Mutating a minibinder against a hydrogenase nickel incorporation protein

The surface covered by the binder was the N-terminal helix and a neighboring C-terminal strand of a hydrogenase nickel incorporation protein from Thermoprotei. The 79-residue binder laid its N-terminal loop along that strand and set its first and fourth helices against the target helix. All structures and outcomes here were computed, and no experiment supports the statements about binding.

Target sequence: MHEWALAEAVARTVEELVVKGRDVREVEVVLGELQAVDEGVFELALKELFEEMRREKGIDVQGFKITREKAAFKCQVCGHTWTLEEWPVKEEFREAVHFVPEVVHSHYSCPRCGSRDFEITAGRGVKVRVI

Starting binder: DELVEVDMKKQFLKMLEEYAKEHDDENLKELAKIFKEYMKTNDEEEKVKLALEFYEIAMKMENPDERIQIFIDFAIALL

In silico complex, binder last:
Amino acid sequence: MHEWALAEAVARTVEELVVKGRDVREVEVVLGELQAVDEGVFELALKELFEEMRREKGIDVQGFKITREKAAFKCQVCGHTWTLEEWPVKEEFREAVHFVPEVVHSHYSCPRCGSRDFEITAGRGVKVRVI
Amino acid sequence: DELVEVDMKKQFLKMLEEYAKEHDDENLKELAKIFKEYMKTNDEEEKVKLALEFYEIAMKMENPDERIQIFIDFAIALL
Repeated sequence: MHEWALAEAVARTVEELVVKGRDVREVEVVLGELQAVDEGVFELALKELFEEMRREKGIDVQGFKITREKAAFKCQVCGHTWTLEEWPVKEEFREAVHFVPEVVHSHYSCPRCGSRDFEITAGRGVKVRVI
Repeated sequence: DELVEVDMKKQFLKMLEEYAKEHDDENLKELAKIFKEYMKTNDEEEKVKLALEFYEIAMKMENPDERIQIFIDFAIALL
């Protein structure tokens, strides 16, 4: 279950940021669209981990919100940029990006010029902000 | 007050090292060592070799609990 591992990585990152003496009113978690996770399960895991931080480490995260970051791509040959809405990819693309990235580049191409030389410019990872 | 990228490989390595120590498990220790080497090298051919070695050990582990197995699967996704 990838949701728990991802949530733990997020919680550990928040803990590292807070040790520097900031009050934590809210944590914003920006979850990339290419993270193939159930958002409800991810949210529950985060809630439990932040409760644990309060009880065991005295770090009181008073609230958090999850926002999504759209995936974006850029062709390295022609410079065209696109999103998943403009790309007829199958659900398995999200898993392939994580397990076998080379397969993704061999089966998918820039919708403008046909090049397989593209990069993922947004939406692959997770970002946090401590407020 | 900036957005900070979660360094998934760094956090995963820390979690794997902690689990390996907690369980005193030679397979988990070897997996942590391989993953650390993967993070250090810039040689694409060496990265492929390390990823295959990681996968081989993970597939041969006889007795992972469910949490360790989920964790290993997530690590493979990061490679």

Each mutant was built on the parent sequence, meaning the best design up to that point, and compared with it. Mutations always refer to the binder.

1. L3A+E18Q changed a loop leucine lying against target V30, K127 and R129, and a helix 1 glutamate paired with target R12. Predicted binding was reduced. The pose shifted, A3 made no lasting contact, and Q18 only grazed target R12. Losing nonpolar surface, charge or both probably accounted for the drop.

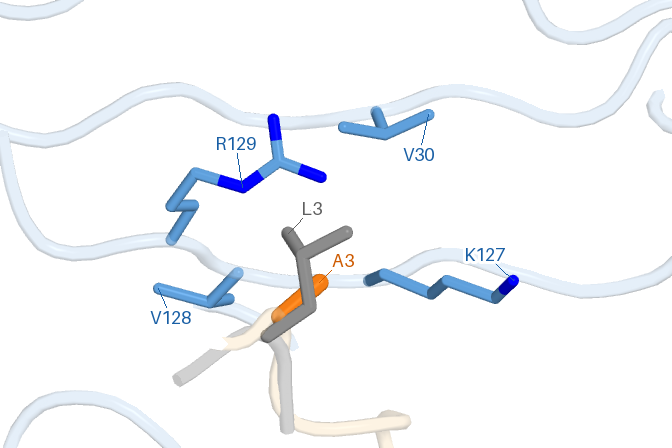
L3A near target V30, K127, V128 and R129, with the old side chain gray, the new one orange and target residues blue. Each close-up shows one of several predicted models, with close polar atoms joined by dashes; the text goes by what most predictions agree on, which may be fewer bonds.

2. K14Y+E18Y put tyrosines in place of helix 1 residues that formed salt bridges with target E16 and R12, respectively. The calculation disfavored it. Y14 rested on target R12, while Y18 found no stable partner. Aromatic packing seemed a poor substitute for complementary charges on this face.

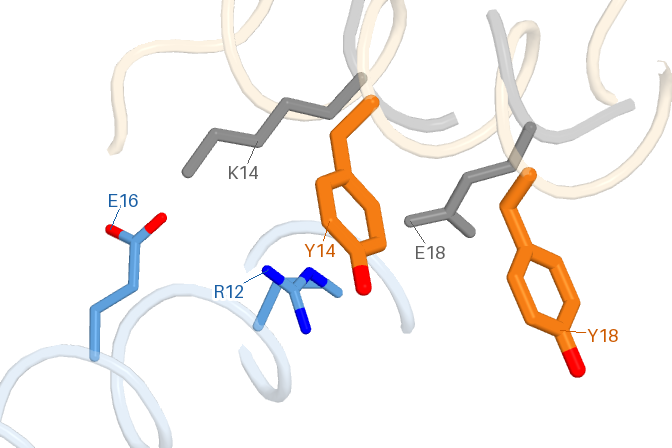
K14Y+E18Y beside target R12 and E16.

3. E5W+A77V enlarged loop residue E5, which touched target K127, and helix 4 residue A77, which brushed target F99. The predicted effect was negative. Yet W5 spread across target V30, K127, V128 and R129, and V77 reached target Q35, so the contacts did not explain the loss.

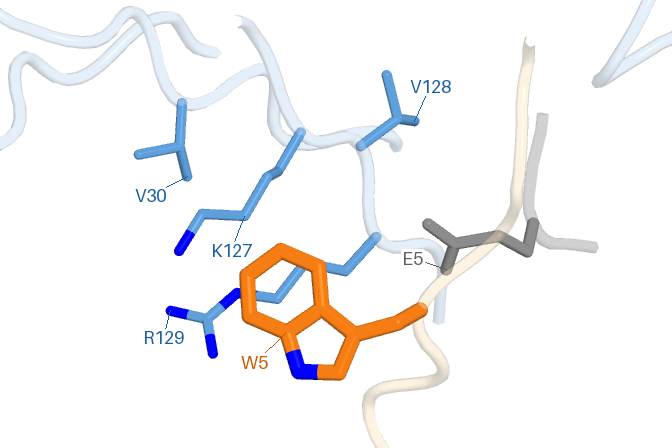
E5W with target V30, K127, V128 and R129, the old binder overlaid on the new pose.

4. L3I+I70S altered the leucine on the target strand and a helix 4 isoleucine resting on target M1. This mutant was predicted to bind more weakly. S70 hydrogen-bonded to the backbone of target M1, and I3 retained only target R129. Binder V4 moved its backbone pairing from target V128 to V130, a slip in register that may have been costly.

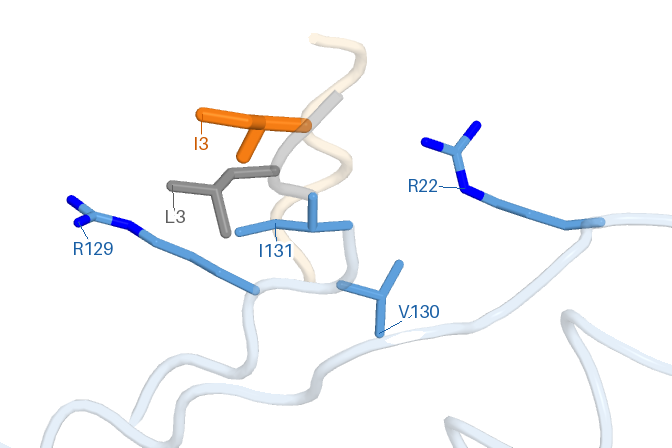
L3I with target R22, R129, V130 and I131, the old binder overlaid on the new pose.

5. In D1Y+Q11K, the original D1 made a backbone hydrogen bond to target R129, while Q11, in helix 1, touched target A9 and hydrogen-bonded to target E16. The predicted effect was strongly negative. No reliable pose emerged, leaving the cause unknown.

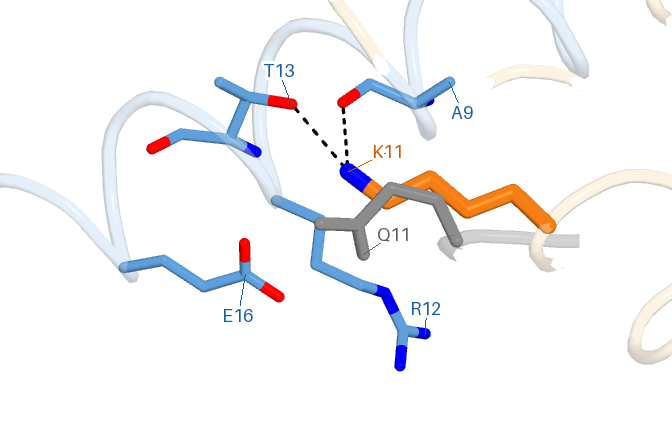
Q11K among target A9, R12, T13 and E16.

6. V6F+I70E replaced the isoleucine on target M1 and a loop valine nestled among target A9, V10, T13, V126 and V128, its backbone paired with target V126. Predicted binding fell. E70 still touched target M1, but F6 moved to target T13 and L17 and paired with target V128 as the loop slipped. The ring was probably too large for the valine's site.

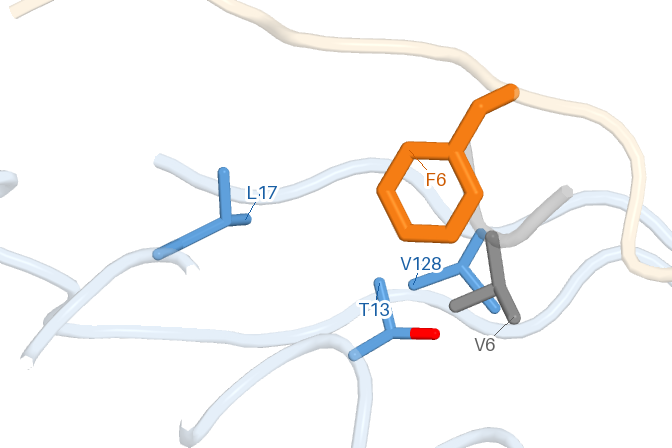
F6 from V6F against target T13, L17 and V128, the old binder overlaid on the new pose.

7. L3I+A77S revisited the leucine on target V30, K127 and R129, along with the alanine near target F99. Predicted binding was essentially unchanged, and the parent sequence stayed. I3 held target V30 and K127, while S77 skimmed target H98 and F99. Isoleucine could apparently serve here, so it was unlikely to explain mutant 4 by itself.

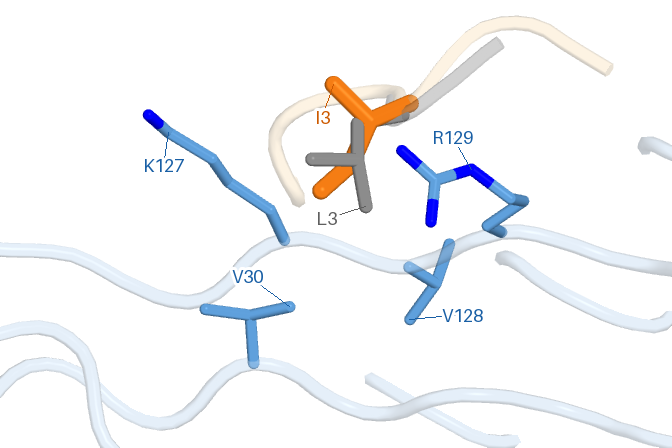
L3I beside target V30, K127, V128 and R129.

8. L3V+M15K shortened that leucine and charged a helix 1 methionine lying across target E8 and R12. The calculation strongly disfavored the pair. K15 gained a salt bridge to target E8, but V3 lost target V30, and the shifted pose brought binder K10 near target K20. Poorer strand coverage and charge repulsion may have outweighed the new bridge.

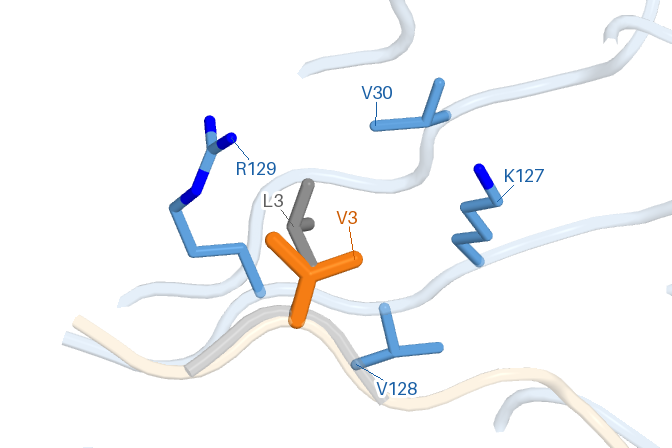
L3V beside target V30, K127, V128 and R129.

9. D25S+F74L changed a loop aspartate with no persistent target contact and a helix 4 phenylalanine covering target H2, A5 and L6. The predicted effect was neutral, so neither mutation was kept. S25 remained off the interface, and L74 still covered target H2 and A5, suggesting that a large aliphatic group could replace the ring.

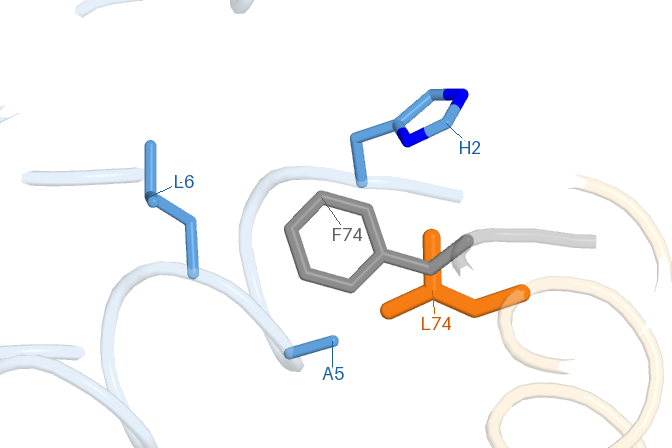
F74L near target H2, A5 and L6.

10. E2K+V6L reversed a loop charge that only grazed target V128 and R129, and lengthened the valine between target helix and strand. Predicted binding dropped sharply, with no trustworthy pose to inspect. Leucine may have fitted the site badly, or lysine may have been repelled by target R129.

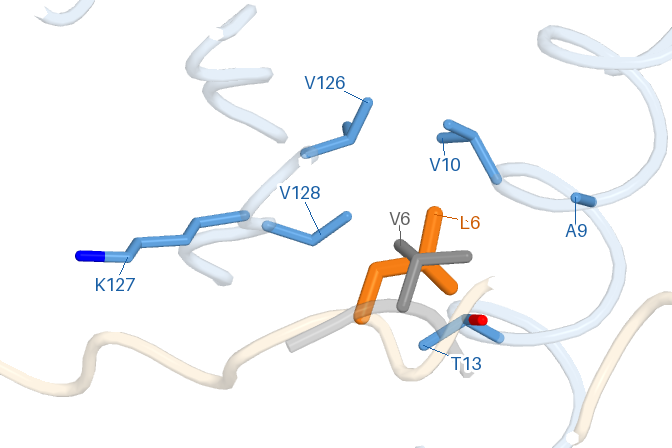
V6L amid target A9, V10, T13, V126, K127 and V128.

11. V6Q+R67H made the same valine polar and replaced a helix 4 arginine salt-bridged to target E8. The mutant was predicted to bind far more weakly. H67 lost hold of the target, while Q6 touched target T13 and paired with target V128 as the loop slid. Giving up both a nonpolar anchor and a charge pair was the likely cause.

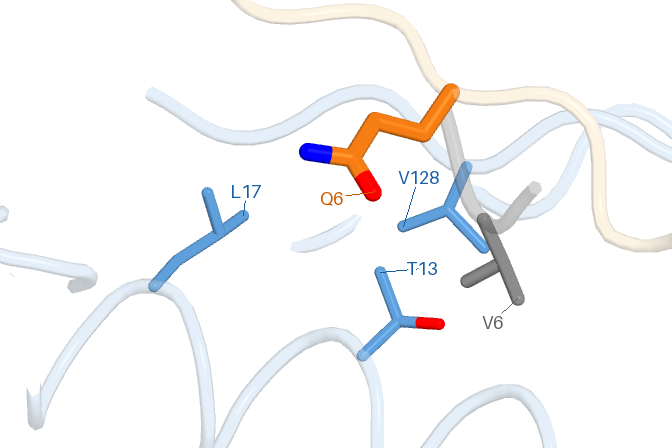
V6Q with target T13, L17 and V128, the old binder overlaid on the new pose.

12. E5K+Q11E changed the glutamate against target K127 and the glutamine hydrogen-bonded to target E16. It was disfavored by the calculation. The pose moved, K5 scarcely touched target V126 and K127, and E11 kept target A9 but sat close to target E16. Each mutation placed like charges together, which plausibly hurt.

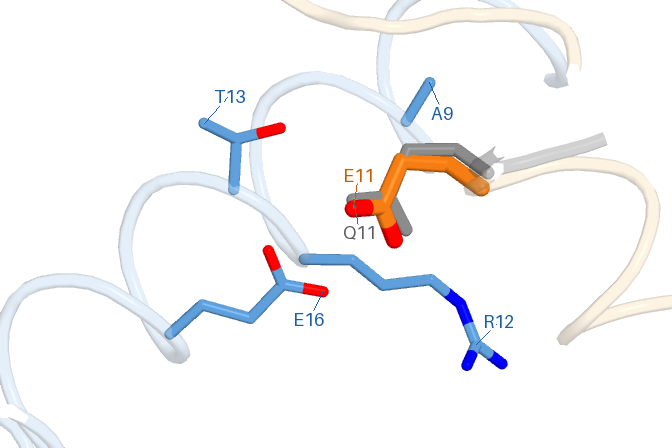
Q11E among target A9, R12, T13 and E16.

13. V4M+I70F enlarged the loop valine that touched target L17 and paired with target V128, and the isoleucine on target M1. Predicted binding was reduced. M4 kept the backbone pairing but lost target L17, while F70 covered target M1, H2 and A5. Compact, strand-favoring valine may have suited the loop better.

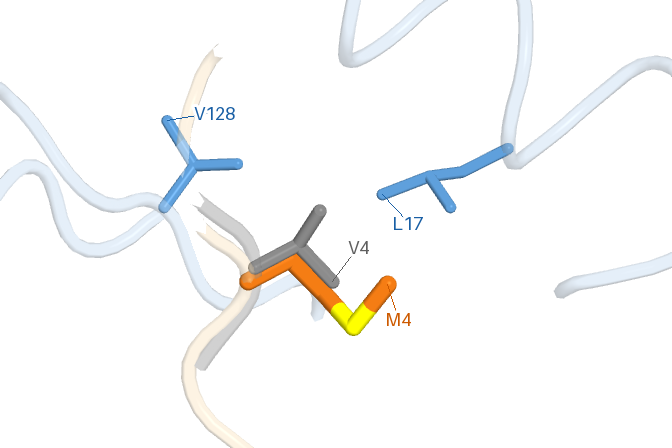
V4M near target L17 and V128.

14. V48F+A77S involved a helix 3 valine with no regular target contact and the alanine at the edge of target F99. Predicted binding held about level, and the parent sequence was retained. F48 made no lasting contact and S77 merely brushed target H98, consistent with both being peripheral.

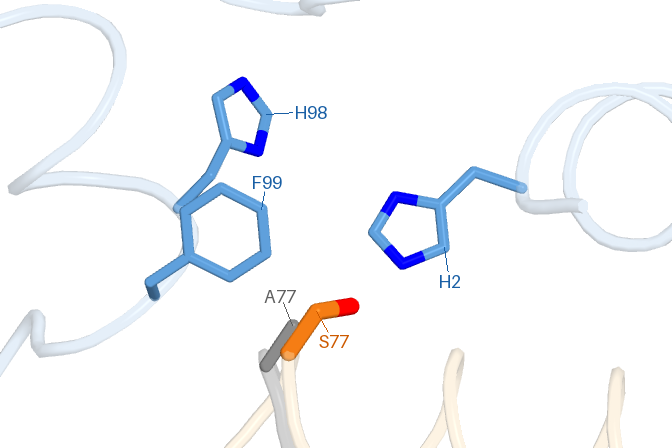
A77S near target H2, H98 and F99.

15. F12A+I70S shrank a helix 1 phenylalanine that had no stable target contact, and the isoleucine on target M1. The predicted effect was positive, and this became the parent sequence. A12 stayed off the target, S70 hydrogen-bonded to the backbone of target A5, and binder F74 reached target A9. Smaller side chains may have let helix 4 settle differently. Since I70S also appeared in the disfavored mutant 4, its value possibly depended on context.

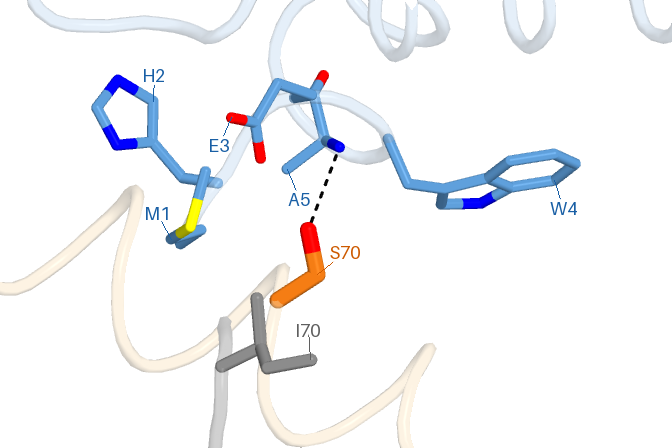
I70S beside target M1, H2, E3, W4 and A5.

16. F74A+A77I trimmed the ring now covering target H2, A5, L6 and A9, and enlarged the alanine now resting on target F99. The calculation disfavored this mutant. A74 only skimmed target H2 and A5, and I77 met target H2. Given the tolerance of leucine earlier, position 74 seemed to need nonpolar bulk.

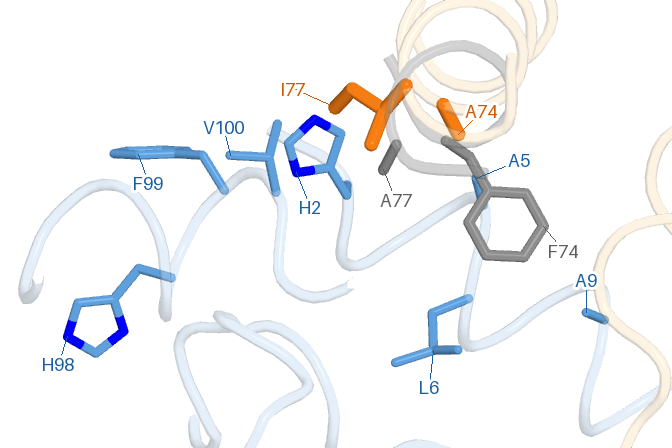
F74A+A77I with target H2, A5, L6, A9, H98, F99 and V100.

17. R67S+S70Y replaced the arginine that lay on target W4 and paired with target E8, and the serine bonded to target A5. Predicted binding weakened. Y70 hydrogen-bonded to the backbone of target A5 and A9 and leaned on target A5 and E8, but S67 had no steady partner. The tyrosine's contacts apparently could not offset the missing salt bridge.

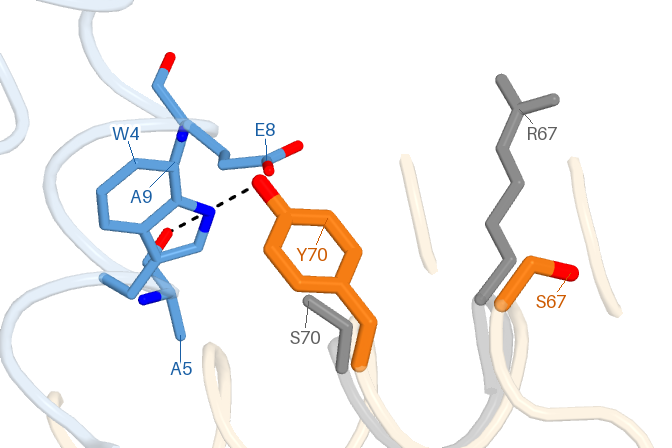
R67S+S70Y with target W4, A5, E8 and A9, the old binder overlaid on the new pose.

18. E18D+L52V shortened the glutamate paired with target R12 and a helix 3 leucine away from the interface. This mutant was predicted to bind more tightly and became the parent sequence. D18 preserved the salt bridge, V52 remained out of contact, and binder M8 regained target L6, lost in mutant 15. Subtle repacking may have helped, but neither mutation could be credited alone.

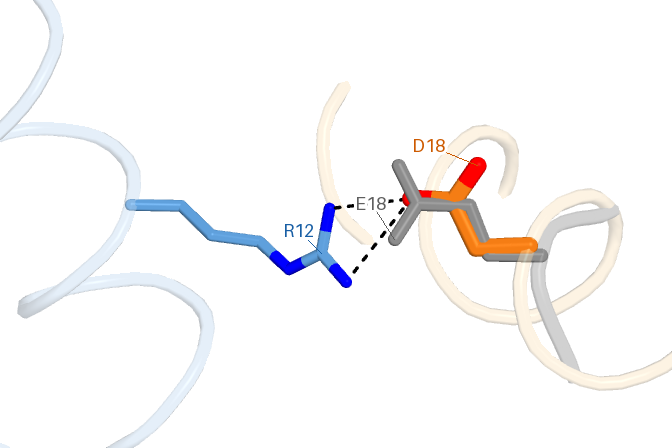
E18D facing target R12.

19. E2H+R67Y changed the glutamate skirting target V128 and R129, and the arginine paired with target E8. The predicted effect was negative. H2 of the binder made a backbone hydrogen bond to target R22, Y67 hydrogen-bonded to target E8, and binder V4 slipped to target V130. The lost charge pair and altered register probably contributed.

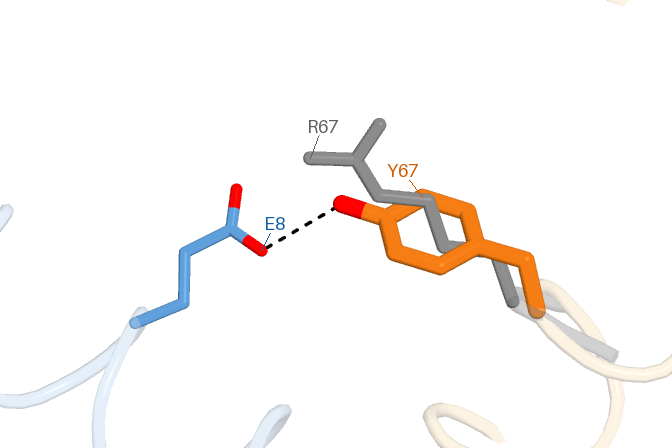
R67Y facing target E8, the old binder overlaid on the new pose.

The best design was mutant 18, carrying F12A+E18D+L52V+I70S. Its modelled interface was confident, and its predicted binding was much improved over the start.

Final binder: DELVEVDMKKQALKMLEDYAKEHDDENLKELAKIFKEYMKTNDEEEKVKLAVEFYEIAMKMENPDERIQSFIDFAIALL

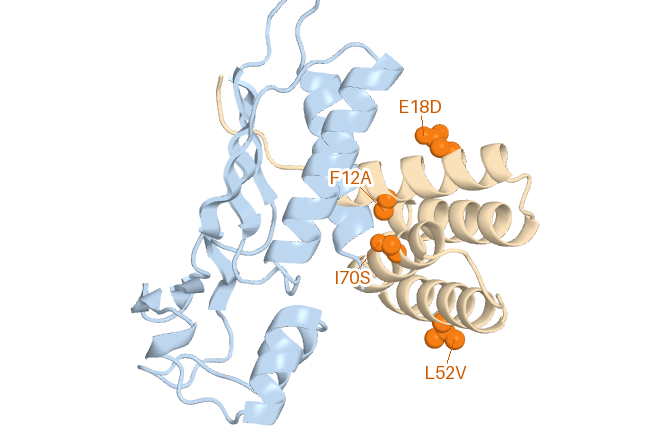
The final complex, with the target pale blue, the binder pale orange and side chains differing from the start as orange spheres.

Because mutations came in pairs, the lessons for single positions remained inferences. Along the target strand, the predictions favored leucine or isoleucine at binder position 3 and valines at 4 and 6, their backbones paired with target V128 and V126. Every mutant that replaced V6 or slipped this register was disfavored.

Along the target helix, they favored complementary polar groups: binder K10, K14 and neutral Q11 facing target E16, an acid at 18 facing target R12, and R67 facing target E8. Binder M15 lay across target E8 and R12, while a large nonpolar residue at 74 and, alongside A12, serine at 70 suited the start of that helix. The predictions argued against placing like charges together, trading salt bridges for neutral groups, cutting positions 3 or 74 down to alanine, and adding bulk merely to gain contacts.